Designing a helical minibinder against a NUDIX hydrolase

Our target is a NUDIX hydrolase from Coriobacteriia, or possibly one domain of it.

Target sequence: ATEQAAGTSGKRTSDAVSIVPITRDGNLVLIREFRYPLNSWVVGLPAGLVEPGEDLAVAVDRELREETGYGLRTDIPEGAVELLPQAGHSSTGMSDESVQTVFAQVEKDEAAHPEHGELIEVFTLPLREVPRFLKQNPLPLGTRLQLVLEIFARNAK

The site we are looking at takes in helices, strands and the loops between them. Against it we have a helical minibinder of 67 residues, which the model cannot initially place with confidence.

Starting binder sequence: SKEDLLKDLQSIRESFLKQQAEKLEQLKEAVKNGMDEEKAKAYLEYLIQSVKEFAEAYEELKAYFES

Predicted starting complex, target first:
Amino acid sequence: ATEQAAGTSGKRTSDAVSIVPITRDGNLVLIREFRYPLNSWVVGLPAGLVEPGEDLAVAVDRELREETGYGLRTDIPEGAVELLPQAGHSSTGMSDESVQTVFAQVEKDEAAHPEHGELIEVFTLPLREVPRFLKQNPLPLGTRLQLVLEIFARNAK
Amino acid sequence: SKEDLLKDLQSIRESFLKQQAEKLEQLKEAVKNGMDEEKAKAYLEYLIQSVKEFAEAYEELKAYFES
Repeated sequence: ATEQAAGTSGKRTSDAVSIVPITRDGNLVLIREFRYPLNSWVVGLPAGLVEPGEDLAVAVDRELREETGYGLRTDIPEGAVELLPQAGHSSTGMSDESVQTVFAQVEKDEAAHPEHGELIEVFTLPLREVPRFLKQNPLPLGTRLQLVLEIFARNAK
Repeated sequence: SKEDLLKDLQSIRESFLKQQAEKLEQLKEAVKNGMDEEKAKAYLEYLIQSVKEFAEAYEELKAYFES
């Protein structure tokens, strides 16, 4: 039987997801996106809106495929996606939208056709090369990605 | 260890805030040198949003490591 219990168990639904995607080989799947306020390309995490009524893991898989051509690993029965706890007080400001950060175990979908045009590029970064990347990268980093990379760099031992 | 990771988070926060202060100084200099007012406002709003996003991510990771 393939009856999928789609029970996310009443987990609070966020307006958006920000994804830290890691392949089996230990590579981060990242994007470069042009940002007009900076007039520059910025390295960041894949991210996107959660559709009304959409399960979070489904949204993560959809956004990954649309932005990067990767998808959630299918060989992990209970959790290619790990949610970070949300800090409620810091979600206010420029936007009232809540963002769910997740770690995702991913694999390339050879049939995927990413939908983003010339303003988004996809690349991979081996975790072992994160310290070198932080020293040598000339582009601004998205703030969530910067924090994630700094943690990986300090725990690469 | 969780304790080492939490100390790393604090150090990263301090470094991030220093970077934001430097970016703000760069913005002030650009404005003095004739940067377009609309672009300056958009960039300032971007800096403010970046601080808010960082604070949010910081608290998320801190809670994750404490759990």

Every structure and every effect on binding here comes from computation, and none has been measured. Each variant is built on the best design so far, the current lead, and compared with it.

Variant 1. We begin with F54M, in the binder's second helix. With the starting pose uncertain, we cannot say what Phe54 touches. Computed binding goes up, and this becomes the current lead. Met54 rests against the target's Thr143 and Leu147, and a flexible chain may fit that helical surface better than a rigid ring.

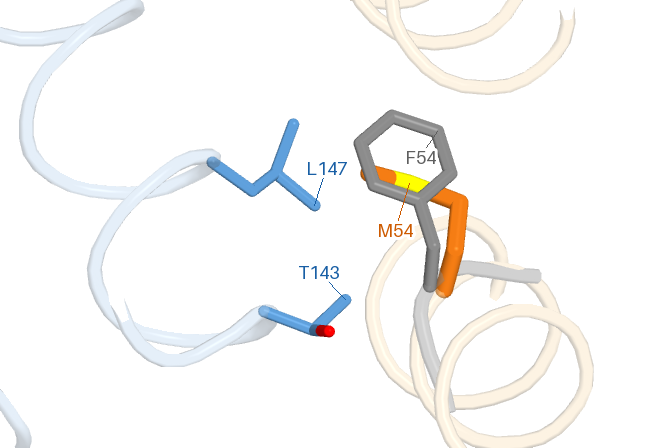
F54M beside target Thr143 and Leu147, with the old side chain gray, the new one orange and the target's residues blue. The close-ups each come from a single predicted structure, whose polar contacts are dashed; the text follows the consensus of the predictions, so the two can differ.

Variant 2. Next door, E53S shortens a glutamate that lies against the target's Thr143. The replacement is computed to be unfavorable, and we keep glutamate. The binder no longer docks convincingly, perhaps because serine offers too little surface or lacks the charge.

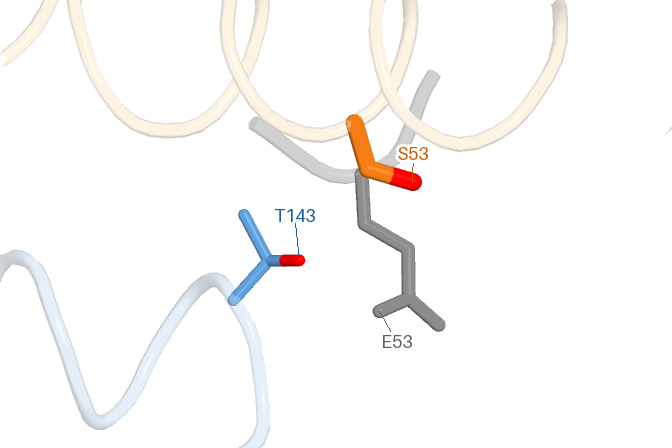
E53S with target Thr143.

Variant 3. In the first helix, L5A trims a leucine that grazes the target's Ile151 and Asn155. Predicted binding is about the same, so the lead stands. Ala5 makes no lasting contact, suggesting that this light touch contributes little.

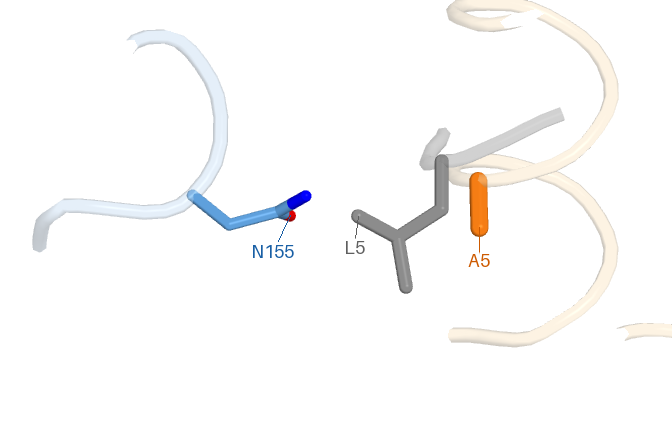
L5A near target Asn155.

Variant 4. Further along that helix comes I12S. Ile12 sits against the target's Leu147, Glu150, Ile151 and Arg154. This variant is predicted to bind far more weakly and is dropped. Its pose becomes uncertain, probably because a small polar group cannot replace isoleucine's hydrophobic packing.

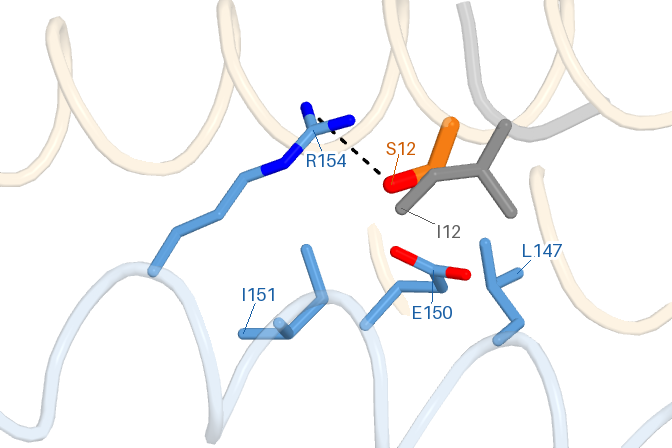
I12S with target Leu147, Glu150, Ile151 and Arg154.

Variant 5. Back in the second helix, S50V replaces a serine that just brushes the target's Thr143. Computed binding goes down, and serine stays. The model loses its hold on the pose; the bulkier valine may crowd a tight spot.

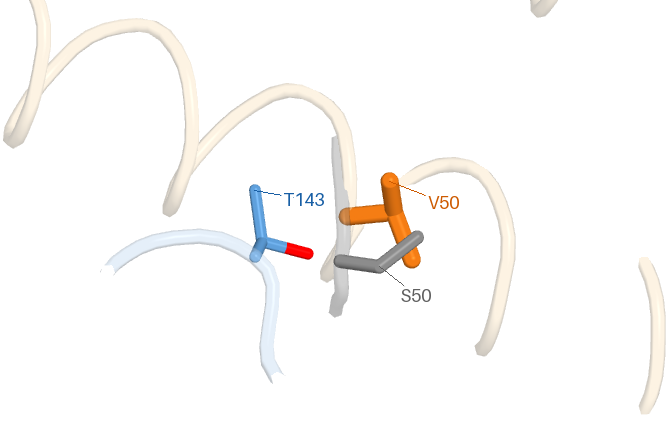
S50V beside target Thr143.

Variant 6. Now consider E60T. Glu60 leans on the target's Leu84, hydrogen-bonds to Thr101 and forms a salt bridge with Arg144. The replacement is expected to reduce affinity, and we leave it behind. No reliable pose remains. Threonine is polar, but presumably lacks the reach and charge to serve those partners.

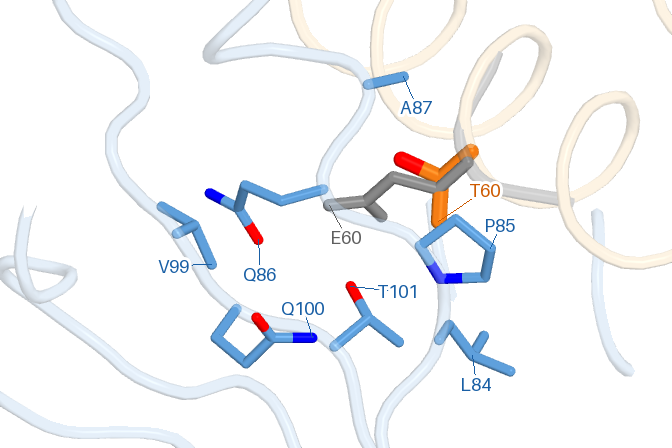
E60T with target residues including Leu84, Val99 and Thr101.

Variant 7. At the same position, E60L puts a hydrophobic chain in place of the glutamate linked to the target's Leu84, Thr101 and Arg144. It is computed to be strongly unfavorable, so Glu60 remains. Again the docking is uncertain. Leucine can form neither the hydrogen bond nor the salt bridge, which points to a need for the carboxylate.

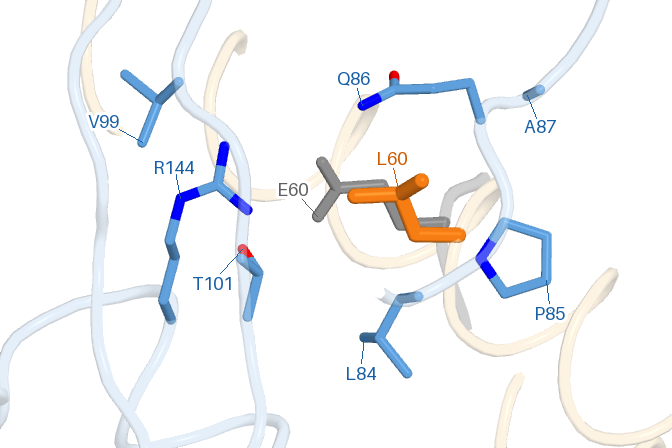
E60L with target residues including Leu84, Thr101 and Arg144.

Variant 8. Earlier in the second helix, Y43W enlarges an aromatic residue that rests on the target's Leu38. Computed binding goes up sharply, giving us a new lead. Trp43 hydrogen-bonds to the backbone of Leu38 and packs against Leu38, Ser40 and Pro140. The binder's Tyr46 also gains a hydrogen bond to the target's Leu141 backbone. The indole likely suits this spot by combining a broad face with a hydrogen-bond donor.

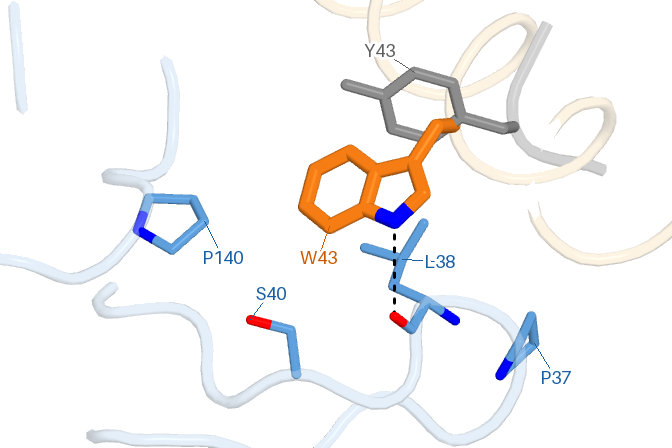
Y43W with target Pro37, Leu38, Ser40 and Pro140.

Variant 9. Toward the other end of that helix is L61F. Leu61 contacts the target's Leu84 and Leu147. The variant is predicted to bind more tightly and takes over as the current lead. Phe61 keeps both partners and also reaches Phe103, Val148 and Ile151, so the larger ring appears to fill this hydrophobic patch more completely.

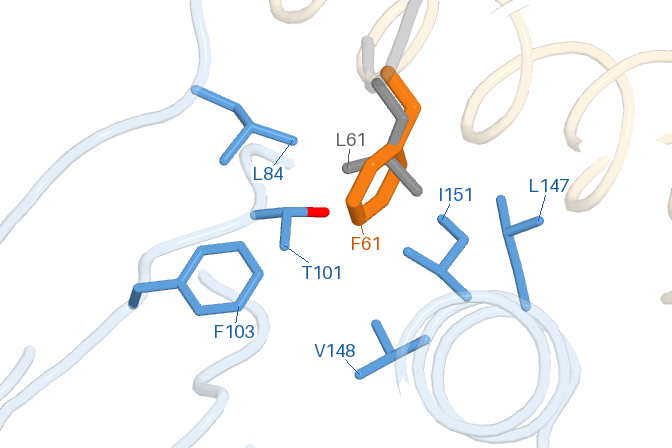
L61F with target residues including Leu84, Phe103, Leu147, Val148 and Ile151.

Variant 10. We try E60L on this newer lead, where Glu60 hydrogen-bonds to the side chain and backbone of the target's Thr101 and pairs with Arg144. The replacement is expected to reduce affinity and is not kept. This time the binder stays docked, with Leu60 against the target's Gln86, but that packing apparently cannot repay the lost polar bonds.

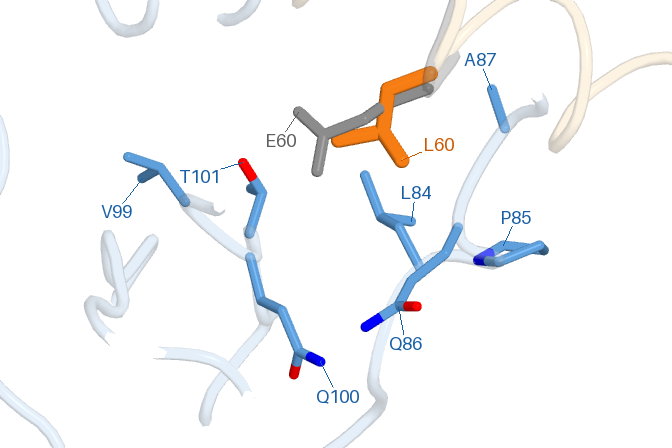
E60L with target residues including Leu84, Gln86 and Thr101.

Variant 11. With S50E, we return to the serine that skims the target's Thr143. The change is computed to be unfavorable, leaving the lead as it is. Glu50 does form hydrogen bonds with Thr143. Elsewhere, though, the binder's Phe16 loses the target's Gln146, Tyr46 loses its bond to Leu141, and Met54 loses Leu147. As with valine, extra bulk here may push the surfaces out of alignment.

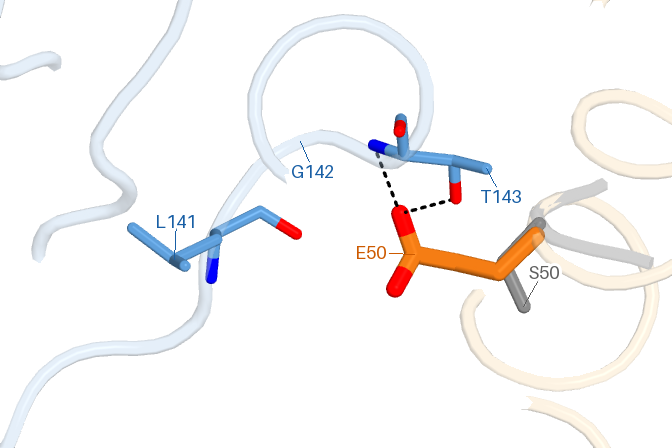
S50E with target Leu141, Gly142 and Thr143.

Variant 12. E53D shortens the side chain while keeping its charge. In the current lead, Glu53 packs against the target's Thr143 and Arg144, forming both a salt bridge with that arginine and a hydrogen bond to its backbone. Computed binding barely moves, and we retain glutamate. Asp53 keeps only the Thr143 contact, so the direct bonds to Arg144 seem dispensable. The contacts do not explain why aspartate is tolerated when serine was not, though charge may help.

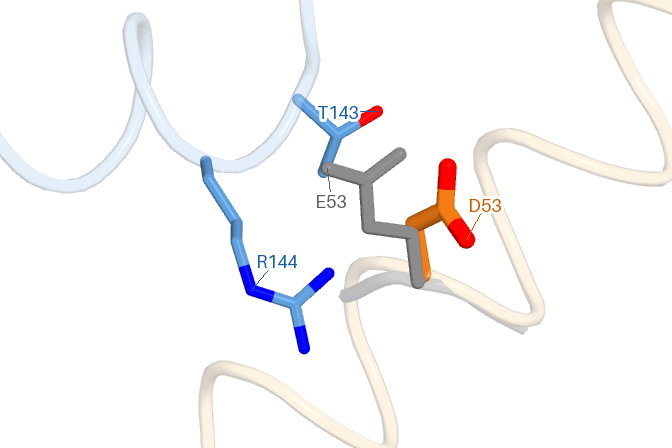
E53D with target Thr143 and Arg144.

Variant 13. L5Q brings a polar group to the leucine that now only grazes the target's Asn155. The replacement is computed to be neutral and is not adopted. Like alanine, glutamine finds no steady partner, consistent with a position at the fringe of the interface.

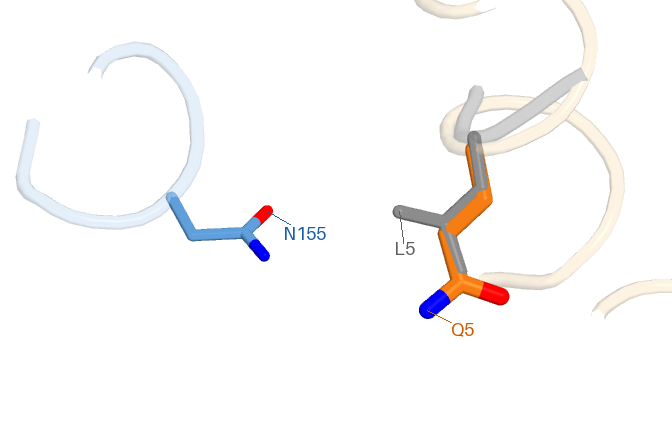
L5Q near target Asn155.

Variant 14. K52Q removes the charge from a second-helix lysine in glancing contact with the target's Asp96. Expected affinity is essentially unchanged, and lysine stays. Gln52 has no persistent contact, so the nearness of opposite charges was probably worth little.

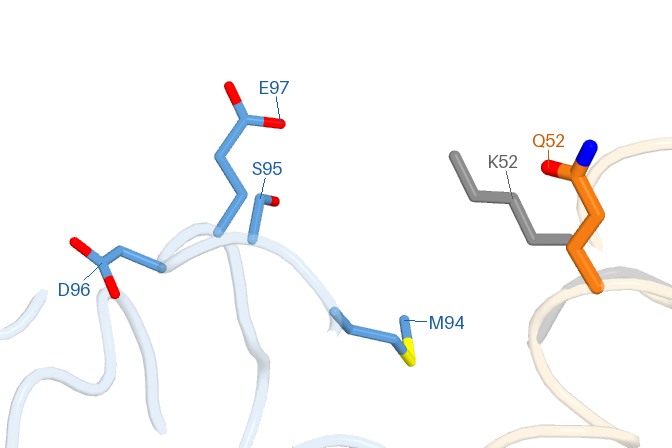
K52Q with target Met94, Ser95, Asp96 and Glu97.

Variant 15. Y46F removes the hydroxyl from a tyrosine that lies on the target's Leu38 and Pro140 and hydrogen-bonds to the Leu141 backbone. It is predicted to bind about as well, so we keep the lead. Phe46 loses the bond but holds the packing and adds the target's Val42, while the binder's Ser50 gains a hydrogen bond to Thr143. Either the hydroxyl matters little or these gains offset it.

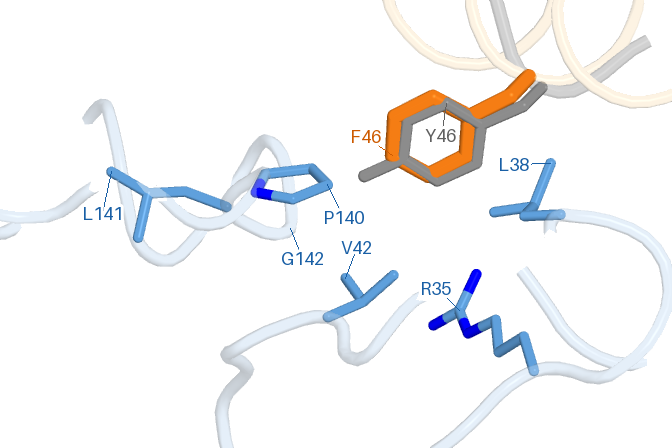
Y46F with target residues including Leu38, Val42, Pro140 and Leu141.

Variant 16. M35I lies in the loop between the binder's helices, where methionine has no regular contact with the target. Computed binding holds level, and methionine remains. Isoleucine makes no steady contact either, which likely explains the indifference.

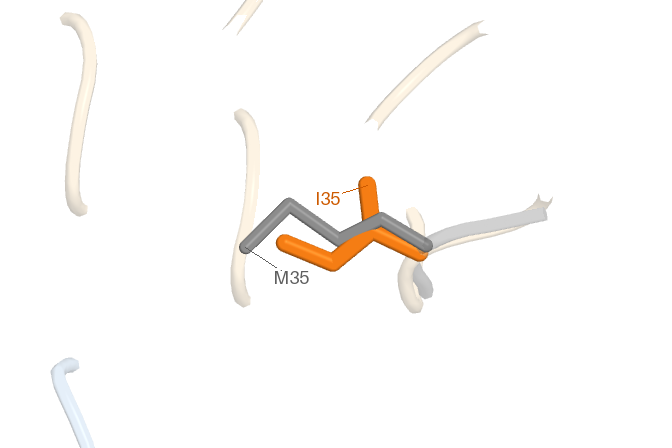
M35I, with no target residue close enough to be drawn.

Variant 17. Y64W, late in the second helix, replaces a tyrosine that hydrogen-bonds to the target's Glu82 and packs against Glu82, Leu84 and Pro85. No clear change in affinity is expected, and tyrosine is retained. Trp64 keeps Leu84 and Pro85 but trades Glu82 for Phe103, plausibly an even exchange.

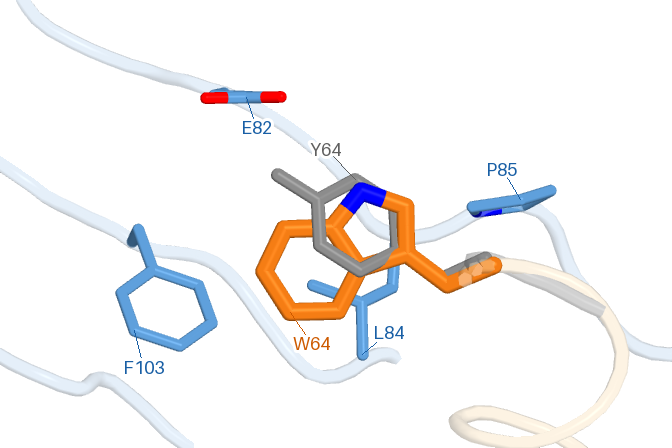
Y64W with target Glu82, Leu84, Pro85 and Phe103.

The best design overall is therefore variant 9, carrying Y43W/F54M/L61F. It has a confidently modelled interface and is predicted to bind far more tightly than the start.

Final binder sequence: SKEDLLKDLQSIRESFLKQQAEKLEQLKEAVKNGMDEEKAKAWLEYLIQSVKEMAEAYEEFKAYFES

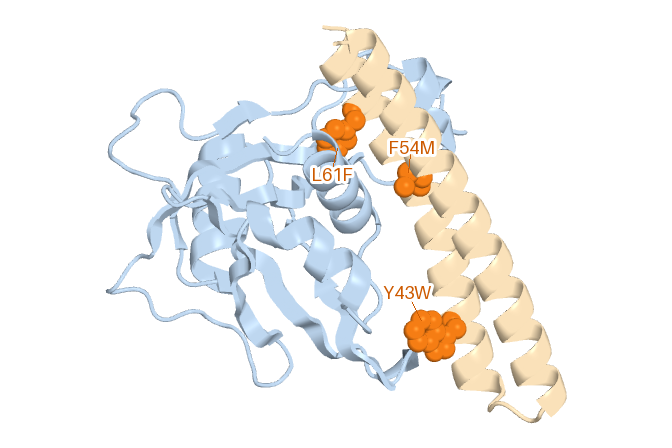
The whole final complex, with the target pale blue, the binder pale orange and the side chains that differ from the start as orange spheres.

So what does this target want? The predictions favor well-fitted hydrophobic side chains around its Leu147 and Ile151: on the binder, isoleucine at 12, methionine at 54 and phenylalanine at 61. They favor tryptophan at binder position 43, against the target's Leu38, Ser40 and Pro140, and glutamate at 60, reaching Thr101 and Arg144. Binder position 53 accepts either acidic residue, positions 46 and 64 accept both aromatics tried at each, and 5, 35 and 52 appear forgiving.

The predictions argue against serine at binder positions 12 or 53, against giving up the carboxylate at 60, and against enlarging Ser50 to valine or glutamate, even when that adds hydrogen bonds.